# Reading an Interface Swap by Swap: A Minibinder on an Impact N-terminal Domain

Target sequence: MKLLNTYTLEVKKSKFICYYYEVNTVEEVKNIIESLKKEHKKARHIPYAYKIDQIIKKSDDKEPSGTSGMPILNIIEKNNLNHVLIAVVRYFGGIKLGAGGLIRAYGNAAKEGIKVN

Starting minibinder: QDYIYLDEDEDEEEAEQQQNQNQIQEFFQEWAQALQRLLDEEERQGGEGEDDGDNYFLRSFAQYYKQAQQQGNAGQLQDLFWKFFDRLIDAQ

Co-folded model of the target and the binder:
């Protein structure tokens, strides 16, 4: 596994930290998510999506259903990525974003996160 | 005209691509249902000052998806969604 990029987006004082990884196995994905939870103990949400050939998974991680995991997966599919994990750590800033705001924030964080130099 | 070309590696690749497309269509179906439920709940709560432009986009997608399912064109909806999604996430 390899970290390819990170990107930080701030929207209405919420911080969204995108981690873009190359991954080869589901075990690598599980290890990365566990490590992110340990590093970001105060974050309430780490939504993600990954694709490893036929294995495609998404998680909203307690965000409202459909507001985060699917936006991230859409970035993977639109860009024809494979063997990747995109995880976005969110720190709540005290202002609710609504369903559309969350979809936009997670989608934008992932879209910018995959821009590798 | 039912000749079978026996390149097993090509047949397996086509089957994997079809499986991936089926999974993605199921995810879109789940997503459209989730969005419709979420938007219906926000409407019952009186539209608590949510950005109406974002909600209008999401309602339009849910309606387009439902219509495409009735016409048997749900697969083509992915291309339309990519265009709507790009506009949503580019508007910071």

The target is an Impact N-terminal domain-containing protein from the Terrabacteria group. The binder is a 92-residue bundle whose three helices all reach the target. Every structure and every verdict on binding here is computed; none comes from an experiment.

The site mixes greasy patches with charge. On the target, I56, M70, L73, P71 and I103 offer hydrophobic surface, while K58, K78, R104 and K111 are positively charged. A loop from P64 to T67 adds small and polar residues, and N74 offers a polar side chain on a helix.

In the starting design, binder helix 1 runs past target residues Q54, I56 and M70 towards A99, with W31 against G66 and M70. Helix 2 brings D54 to R104 and L58 to I103. Helix 3 covers the stretch from N74 to K111. This design is the first baseline, and each mutant below is compared with the best design so far.

## 1. L6->I, F28->Y, W82->F and D86->E

What happens when a loop residue (L6), a helix 1 aromatic (F28) and two helix 3 residues facing target K78 (W82 and D86) all change together?

The mutant is predicted to bind better than the baseline, and it becomes the new one. F28 touches only M70; Y28 also reaches N74 and hydrogen-bonds to it. F82 keeps the contacts W82 has with N74, E77 and K78, and E86 keeps the salt bridge to K78. Residue 6 has no steady target contact either way. The tyrosine's added polar group plausibly helps, but four swaps arrive together and none can claim the gain.

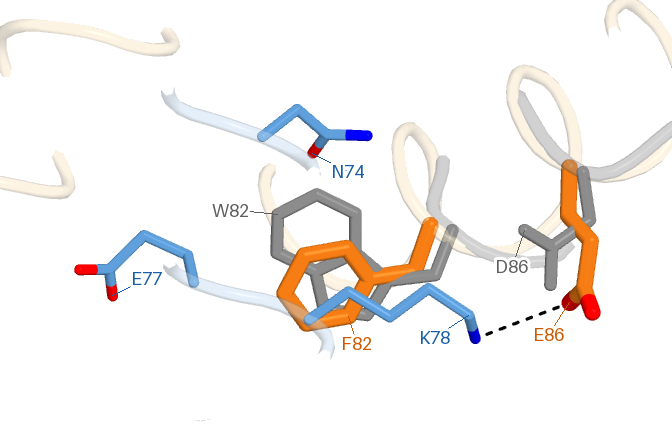
W82->F and D86->E near target residues N74, E77 and K78, with the old side chains in gray, the new ones in orange and the target's residues in blue. Each close-up shows one of several predicted models, with close polar atoms joined by dashes; only those that persist from model to model count as bonds in the text.

## 2. L38->E

L38 sits on helix 1 against target T67 and A99. Can a charged side chain take its place?

This single swap is predicted to be damaging, and the baseline stays put. E38 makes only faint contact with P64, S65 and A99, and the leucine's hold on T67 is gone. A34 and L35 pick up contacts with S65 and I103, evidently without making up the difference. A likely reason is that a negative charge gains little beside these uncharged residues, where a greasy side chain fits snugly.

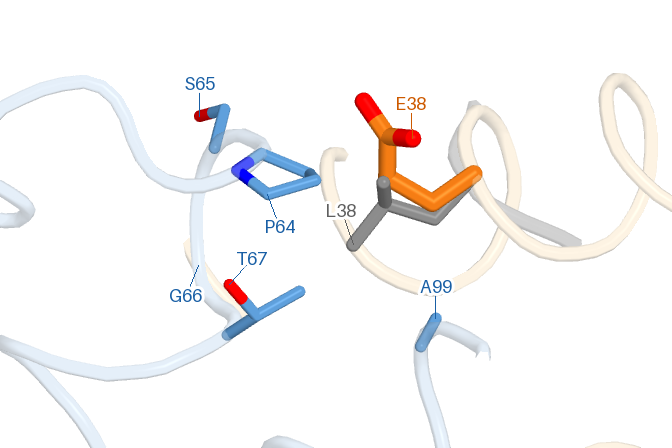
L38->E near target residues P64, S65, G66, T67 and A99.

## 3. N20->Q, Y28->K, E30->Q and N55->M

Three of these swaps fall on helix 1 and one, N55->M, on helix 2. How does the interface respond when Y28 and E30 lose their present chemistry?

The mutant is predicted to bind far worse, so it is set aside. K28 loses the hydrogen bond to N74 and nearly all contact with M70. Q30, having no charge, cannot keep E30's salt bridge to target K58. Q20, by contrast, gains a hydrogen bond to the backbone of D53, and position 55 has little contact before or after. The losses at 28 and 30 are the likelier cause, though the mutant cannot separate them.

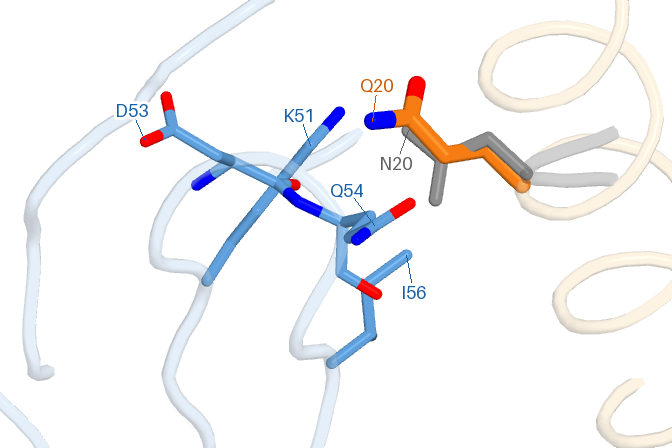
N20->Q near target residues K51, D53, Q54 and I56.

## 4. N20->K, Q23->L and I89->M

Here two helix 1 residues near target Q54 and I56 change, along with I89 at the far end of helix 3. Do a lysine, a leucine and a methionine suit these places?

As a set, they are predicted to bind worse, and the baseline is unchanged. K20 lies close to target K51, so two positive charges probably repel each other. L23 touches I56 only lightly, much as Q23 does, and E30 loses its salt bridge to K58. M89 actually reaches more of the target than I89, adding N108 and K111 to G107, so contacts give no reason to blame it.

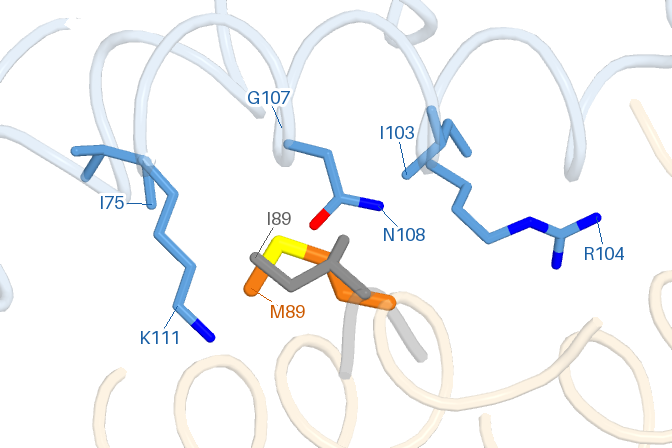
I89->M near target residues I75, I103, R104, G107, N108 and K111.

## 5. N20->Y, F85->Q and I89->M

What if position 20 takes an aromatic instead, while I89->M returns beside F85->Q, a polar swap in the middle of helix 3?

This mutant is predicted to bind better, and it becomes the baseline. Y20 spreads over K51, Q54 and I56 and hydrogen-bonds to K51 and E77, where N20 touches only Q54. Q85 gives up F85's contacts with I103 and G107 but gains hydrogen bonds to N74 and to the backbone of P71. M89 covers I75, G107, N108 and K111. The new polar contacts may well explain the gain, yet the three swaps share the credit.

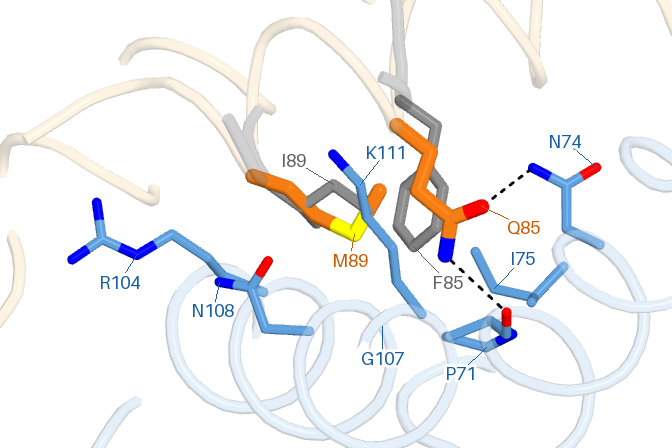
F85->Q and I89->M near target residues P71, N74, I75, R104, G107, N108 and K111.

## 6. Q92->W

Q92, the binder's last residue, lies in a loop and brushes target R104. Does a large aromatic find more to hold?

The swap is predicted to be tolerated, with no real change, and the baseline stands. W92 makes no steady contact with the target, and the backbone hydrogen bond from A91 to R104 disappears as well. Neither loss seems to matter much, perhaps because this chain end contributes little to begin with.

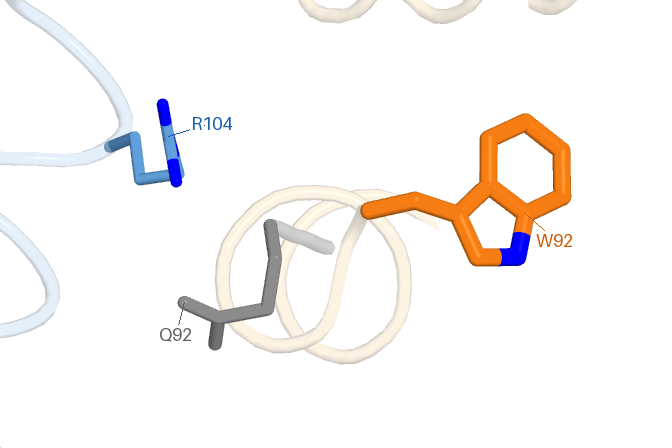
Q92->W near target residue R104.

## 7. Y28->E, E30->M, E42->Q and L88->K

Three helix 1 positions change here, together with L88, which rests on target I103 and R104 from helix 3. Can the interface absorb all four?

Together they are predicted to be severely damaging, and the baseline is kept. The model does not settle on a trustworthy placement for this mutant, so there are no new contacts to read. What is at stake is clear from the baseline: Y28's hydrogen bond to N74, E30's salt bridge to K58 and L88's greasy contact. Which loss counts most remains unknown.

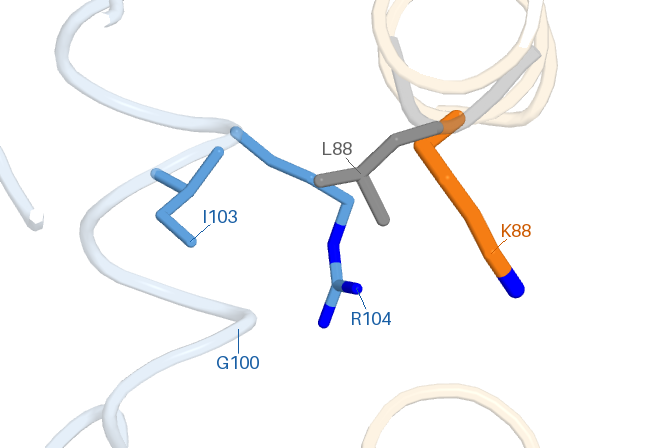
L88->K near target residues G100, I103 and R104.

## 8. D51->Q

D51 sits in the loop before helix 2 and forms a salt bridge with target K12, away from the main site. Is that charge pair needed?

Apparently not: the swap is predicted to be tolerated, and the baseline does not move. Q51 has no steady target contact, and N55 also loses its hydrogen bond to the backbone of G100. The contacts alone would suggest some cost, but none shows in the prediction. The salt bridge may simply be too peripheral to count for much.

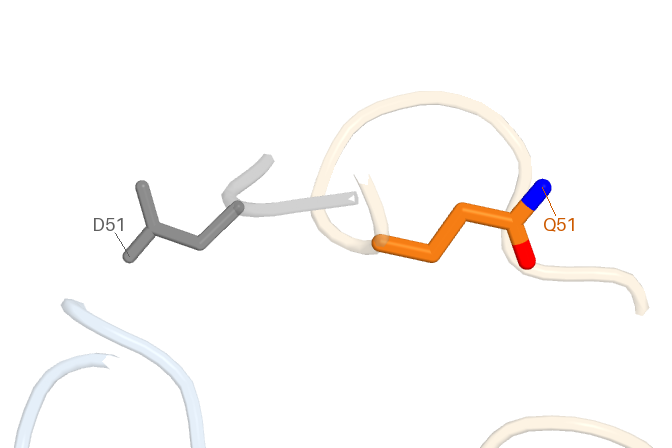
D51->Q, with the old binder laid onto the new pose; no target residue is close enough to be drawn.

## 9. E42->Q, Q85->N and L88->R

How do a neutral residue at the end of helix 1, a shorter amide at 85 and an arginine at 88 fare on helix 3's side of the site?

The trio is predicted to bind worse, leaving the baseline as it was. N85 barely touches N74 and loses both hydrogen bonds that Q85 makes. R88 comes close to target R104, a pairing of like charges that probably costs binding. Q42 loses what little contact E42 has with G98 and A99. Any of these could contribute, and the mutant does not rank them.

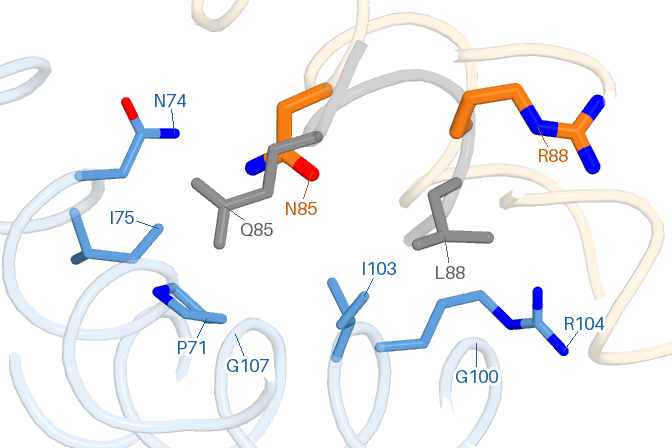
Q85->N and L88->R near target residues P71, N74, I75, G100, I103, R104 and G107.

## 10. M89->F

M89 lies over I75, G107, N108 and K111. Does a rigid aromatic do the same job as a flexible methionine?

In the prediction, it does: binding is about the same, and the baseline is retained. F89 touches the same four target residues. The backbone hydrogen bond from A91 to R104 is lost, again at no visible cost. Both side chains are large and hydrophobic, which probably explains why they are interchangeable here.

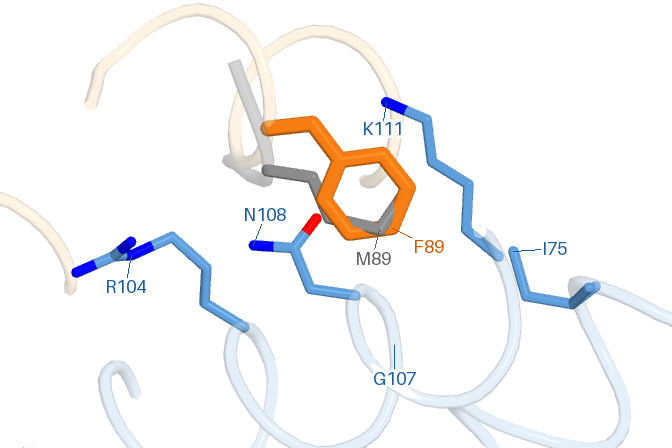
M89->F near target residues I75, R104, G107, N108 and K111.

## 11. E16->N, E50->K and M89->Q

If position 89 turns polar while E16 (start of helix 1) and E50 (a loop) lose their negative charges, does the interface notice?

Hardly: the mutant is predicted to bind about as well as the baseline, which stays in place. Q89 gives up I75 and K111 but hydrogen-bonds to N108, a plausible trade. N16 still rests on Q54. K50 loses only E50's faint contacts with K12, I95 and K96.

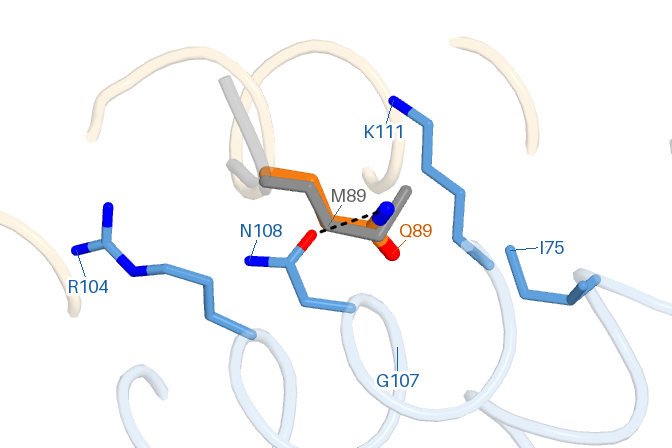
M89->Q near target residues I75, R104, G107, N108 and K111.

## 12. A34->L, D51->A and A91->L

A34 faces target S65 from the middle of helix 1. What does a bigger, greasy side chain do there, alongside two alanine-leucine exchanges elsewhere that touch D51 and A91?

The set is predicted to be tolerated, no better and no worse, so the baseline remains. L34 leaves S65 for G66, M70 and I103, and the whole binder shifts. I24 and F27 lose I56, and Y28 loses its packing against M70, while E30 gains M70 and R37 hydrogen-bonds to the backbone of S65. Gains and losses perhaps cancel, but the shift makes any single cause hard to name.

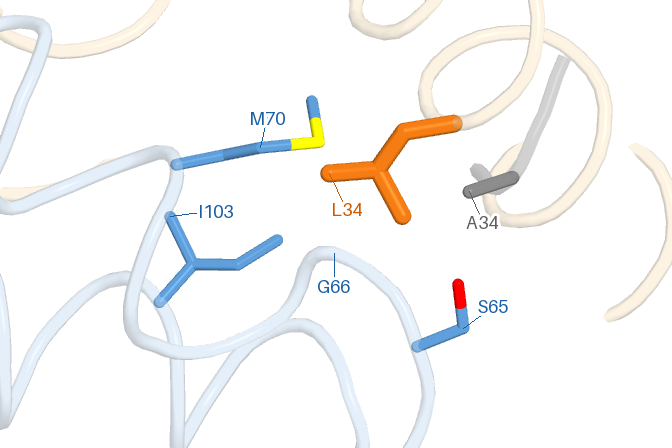
A34->L near target residues S65, G66, M70 and I103.

## 13. W31->K, E50->Y, F84->L and M89->Q

W31 holds the centre of helix 1, touching G66, M70, P71 and N74. Can lysine stand in for it while three other positions change?

The mutant is predicted to bind far worse, and the baseline survives. K31 keeps G66 and M70 but loses P71, N74 and the hydrogen bond to the backbone of G66. Y50 gains G98, F84 has no steady contact before or after, and Q89 already appears in a mutant that holds level. Losing the broad aromatic surface of W31 is therefore the leading suspect, though not an isolated one.

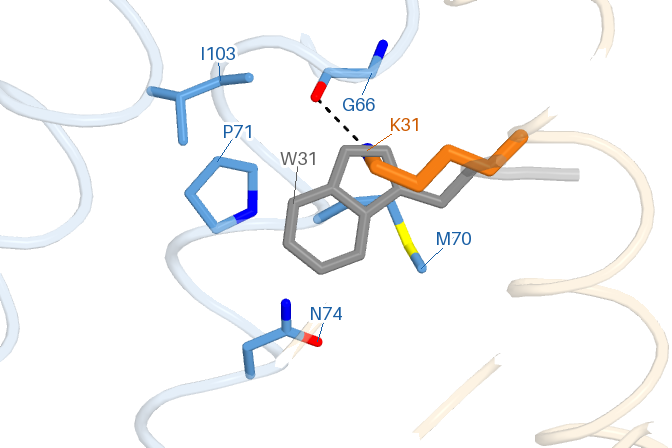
W31->K near target residues G66, M70, P71, N74 and I103.

## 14. E16->Y, L58->V and M89->H

What if E16 becomes aromatic, L58 on helix 2 is trimmed, and position 89 takes a histidine?

Binding is predicted to be about the same, and the baseline carries on. Y16 still rests on Q54. V58 has only a light touch on G100 and I103, as might be expected from a smaller side chain, but F84 picks up I103. H89 keeps N108 and K111 and hydrogen-bonds to N108.

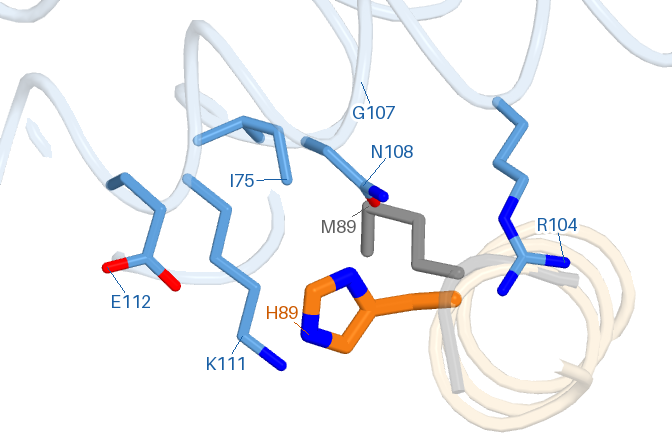
M89->H near target residues I75, R104, G107, N108, K111 and E112.

## 15. F27->I, L88->W and A91->T

F27 covers I56, K58, M70 and L73 from helix 1. Does a smaller greasy residue suffice, with tryptophan at 88 and threonine at 91?

Taken together, these swaps are predicted to be tolerated, and the baseline holds. I27 keeps I56 and M70 but drops K58 and L73. W88 stays on R104, adds G100 and hydrogen-bonds to its backbone, while T91 hydrogen-bonds to R104. D54 loses its salt bridge with R104. New contacts near R104 may offset the losses, but the swaps are not tested apart.

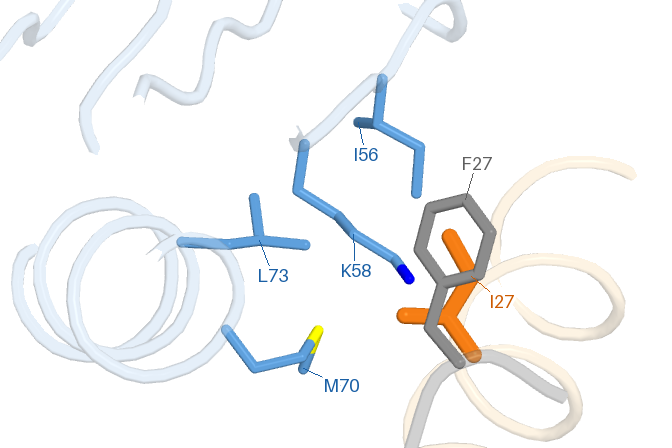
F27->I near target residues I56, K58, M70 and L73.

## 16. A34->Q

Position 34 comes up again, now alone and with a long polar side chain. How does glutamine sit beside S65?

It is predicted to be advantageous, and the mutant becomes the baseline. Q34 keeps S65 and adds G66, probably because it is longer than alanine yet still polar enough for this loop. L38 also gains P64 and T67, and F81 gains M70. In exchange, W31 loses P71 and N74, and M89 loses I75.

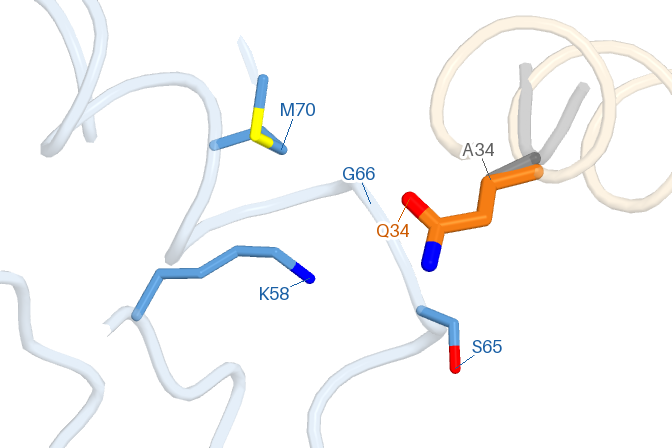
A34->Q near target residues K58, S65, G66 and M70.

## The design that comes out on top

The last baseline is the best design overall, predicted to bind far better than the starting one. It carries L6->I, N20->Y, F28->Y, A34->Q, W82->F, F85->Q, D86->E and I89->M.

Final design: QDYIYIDEDEDEEEAEQQQYQNQIQEFYQEWAQQLQRLLDEEERQGGEGEDDGDNYFLRSFAQYYKQAQQQGNAGQLQDLFFKFQERLMDAQ

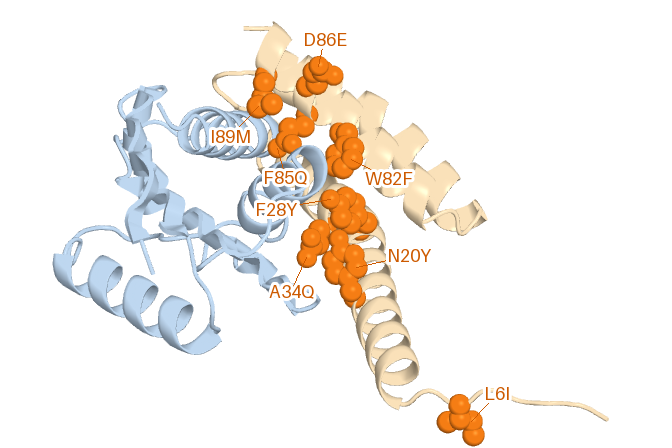
The whole final complex, with the target in pale blue, the binder in pale orange and the side chains that differ from the start as orange spheres.

## What this target wants from a binder

The predictions favor a helix 1 that mixes greasy, aromatic and polar side chains. Position 38 wants a hydrophobic residue against P64, T67 and A99; glutamate there is damaging on its own. Position 34 favors glutamine beside S65 and G66, also on its own evidence. Tryptophan at 31, tyrosine at 28 and glutamate at 30 look worth keeping, since mutants that replace them fare far worse, but always in company with other swaps. Tyrosine at 20 appears in a winning set, whereas lysine there sits near K51 in a losing one.

On helix 3, glutamine at 85 suits N74 and the backbone of P71, while the shorter asparagine loses those bonds in a weaker mutant. Glutamate at 86 pairs with K78. Position 88 is best kept free of positive charge near R104: lysine and arginine both appear in losing sets, while tryptophan appears in a tolerated one. Position 89 is forgiving, with methionine and phenylalanine equivalent and glutamine or histidine tolerated in combination.

The edges matter less in these predictions. Changes at 51 and 92 are tolerated alone, and those at 16 only in combination. The safest reading is to protect the central contacts, match charge to the target's lysines and arginines, and treat any lesson drawn from grouped swaps as provisional.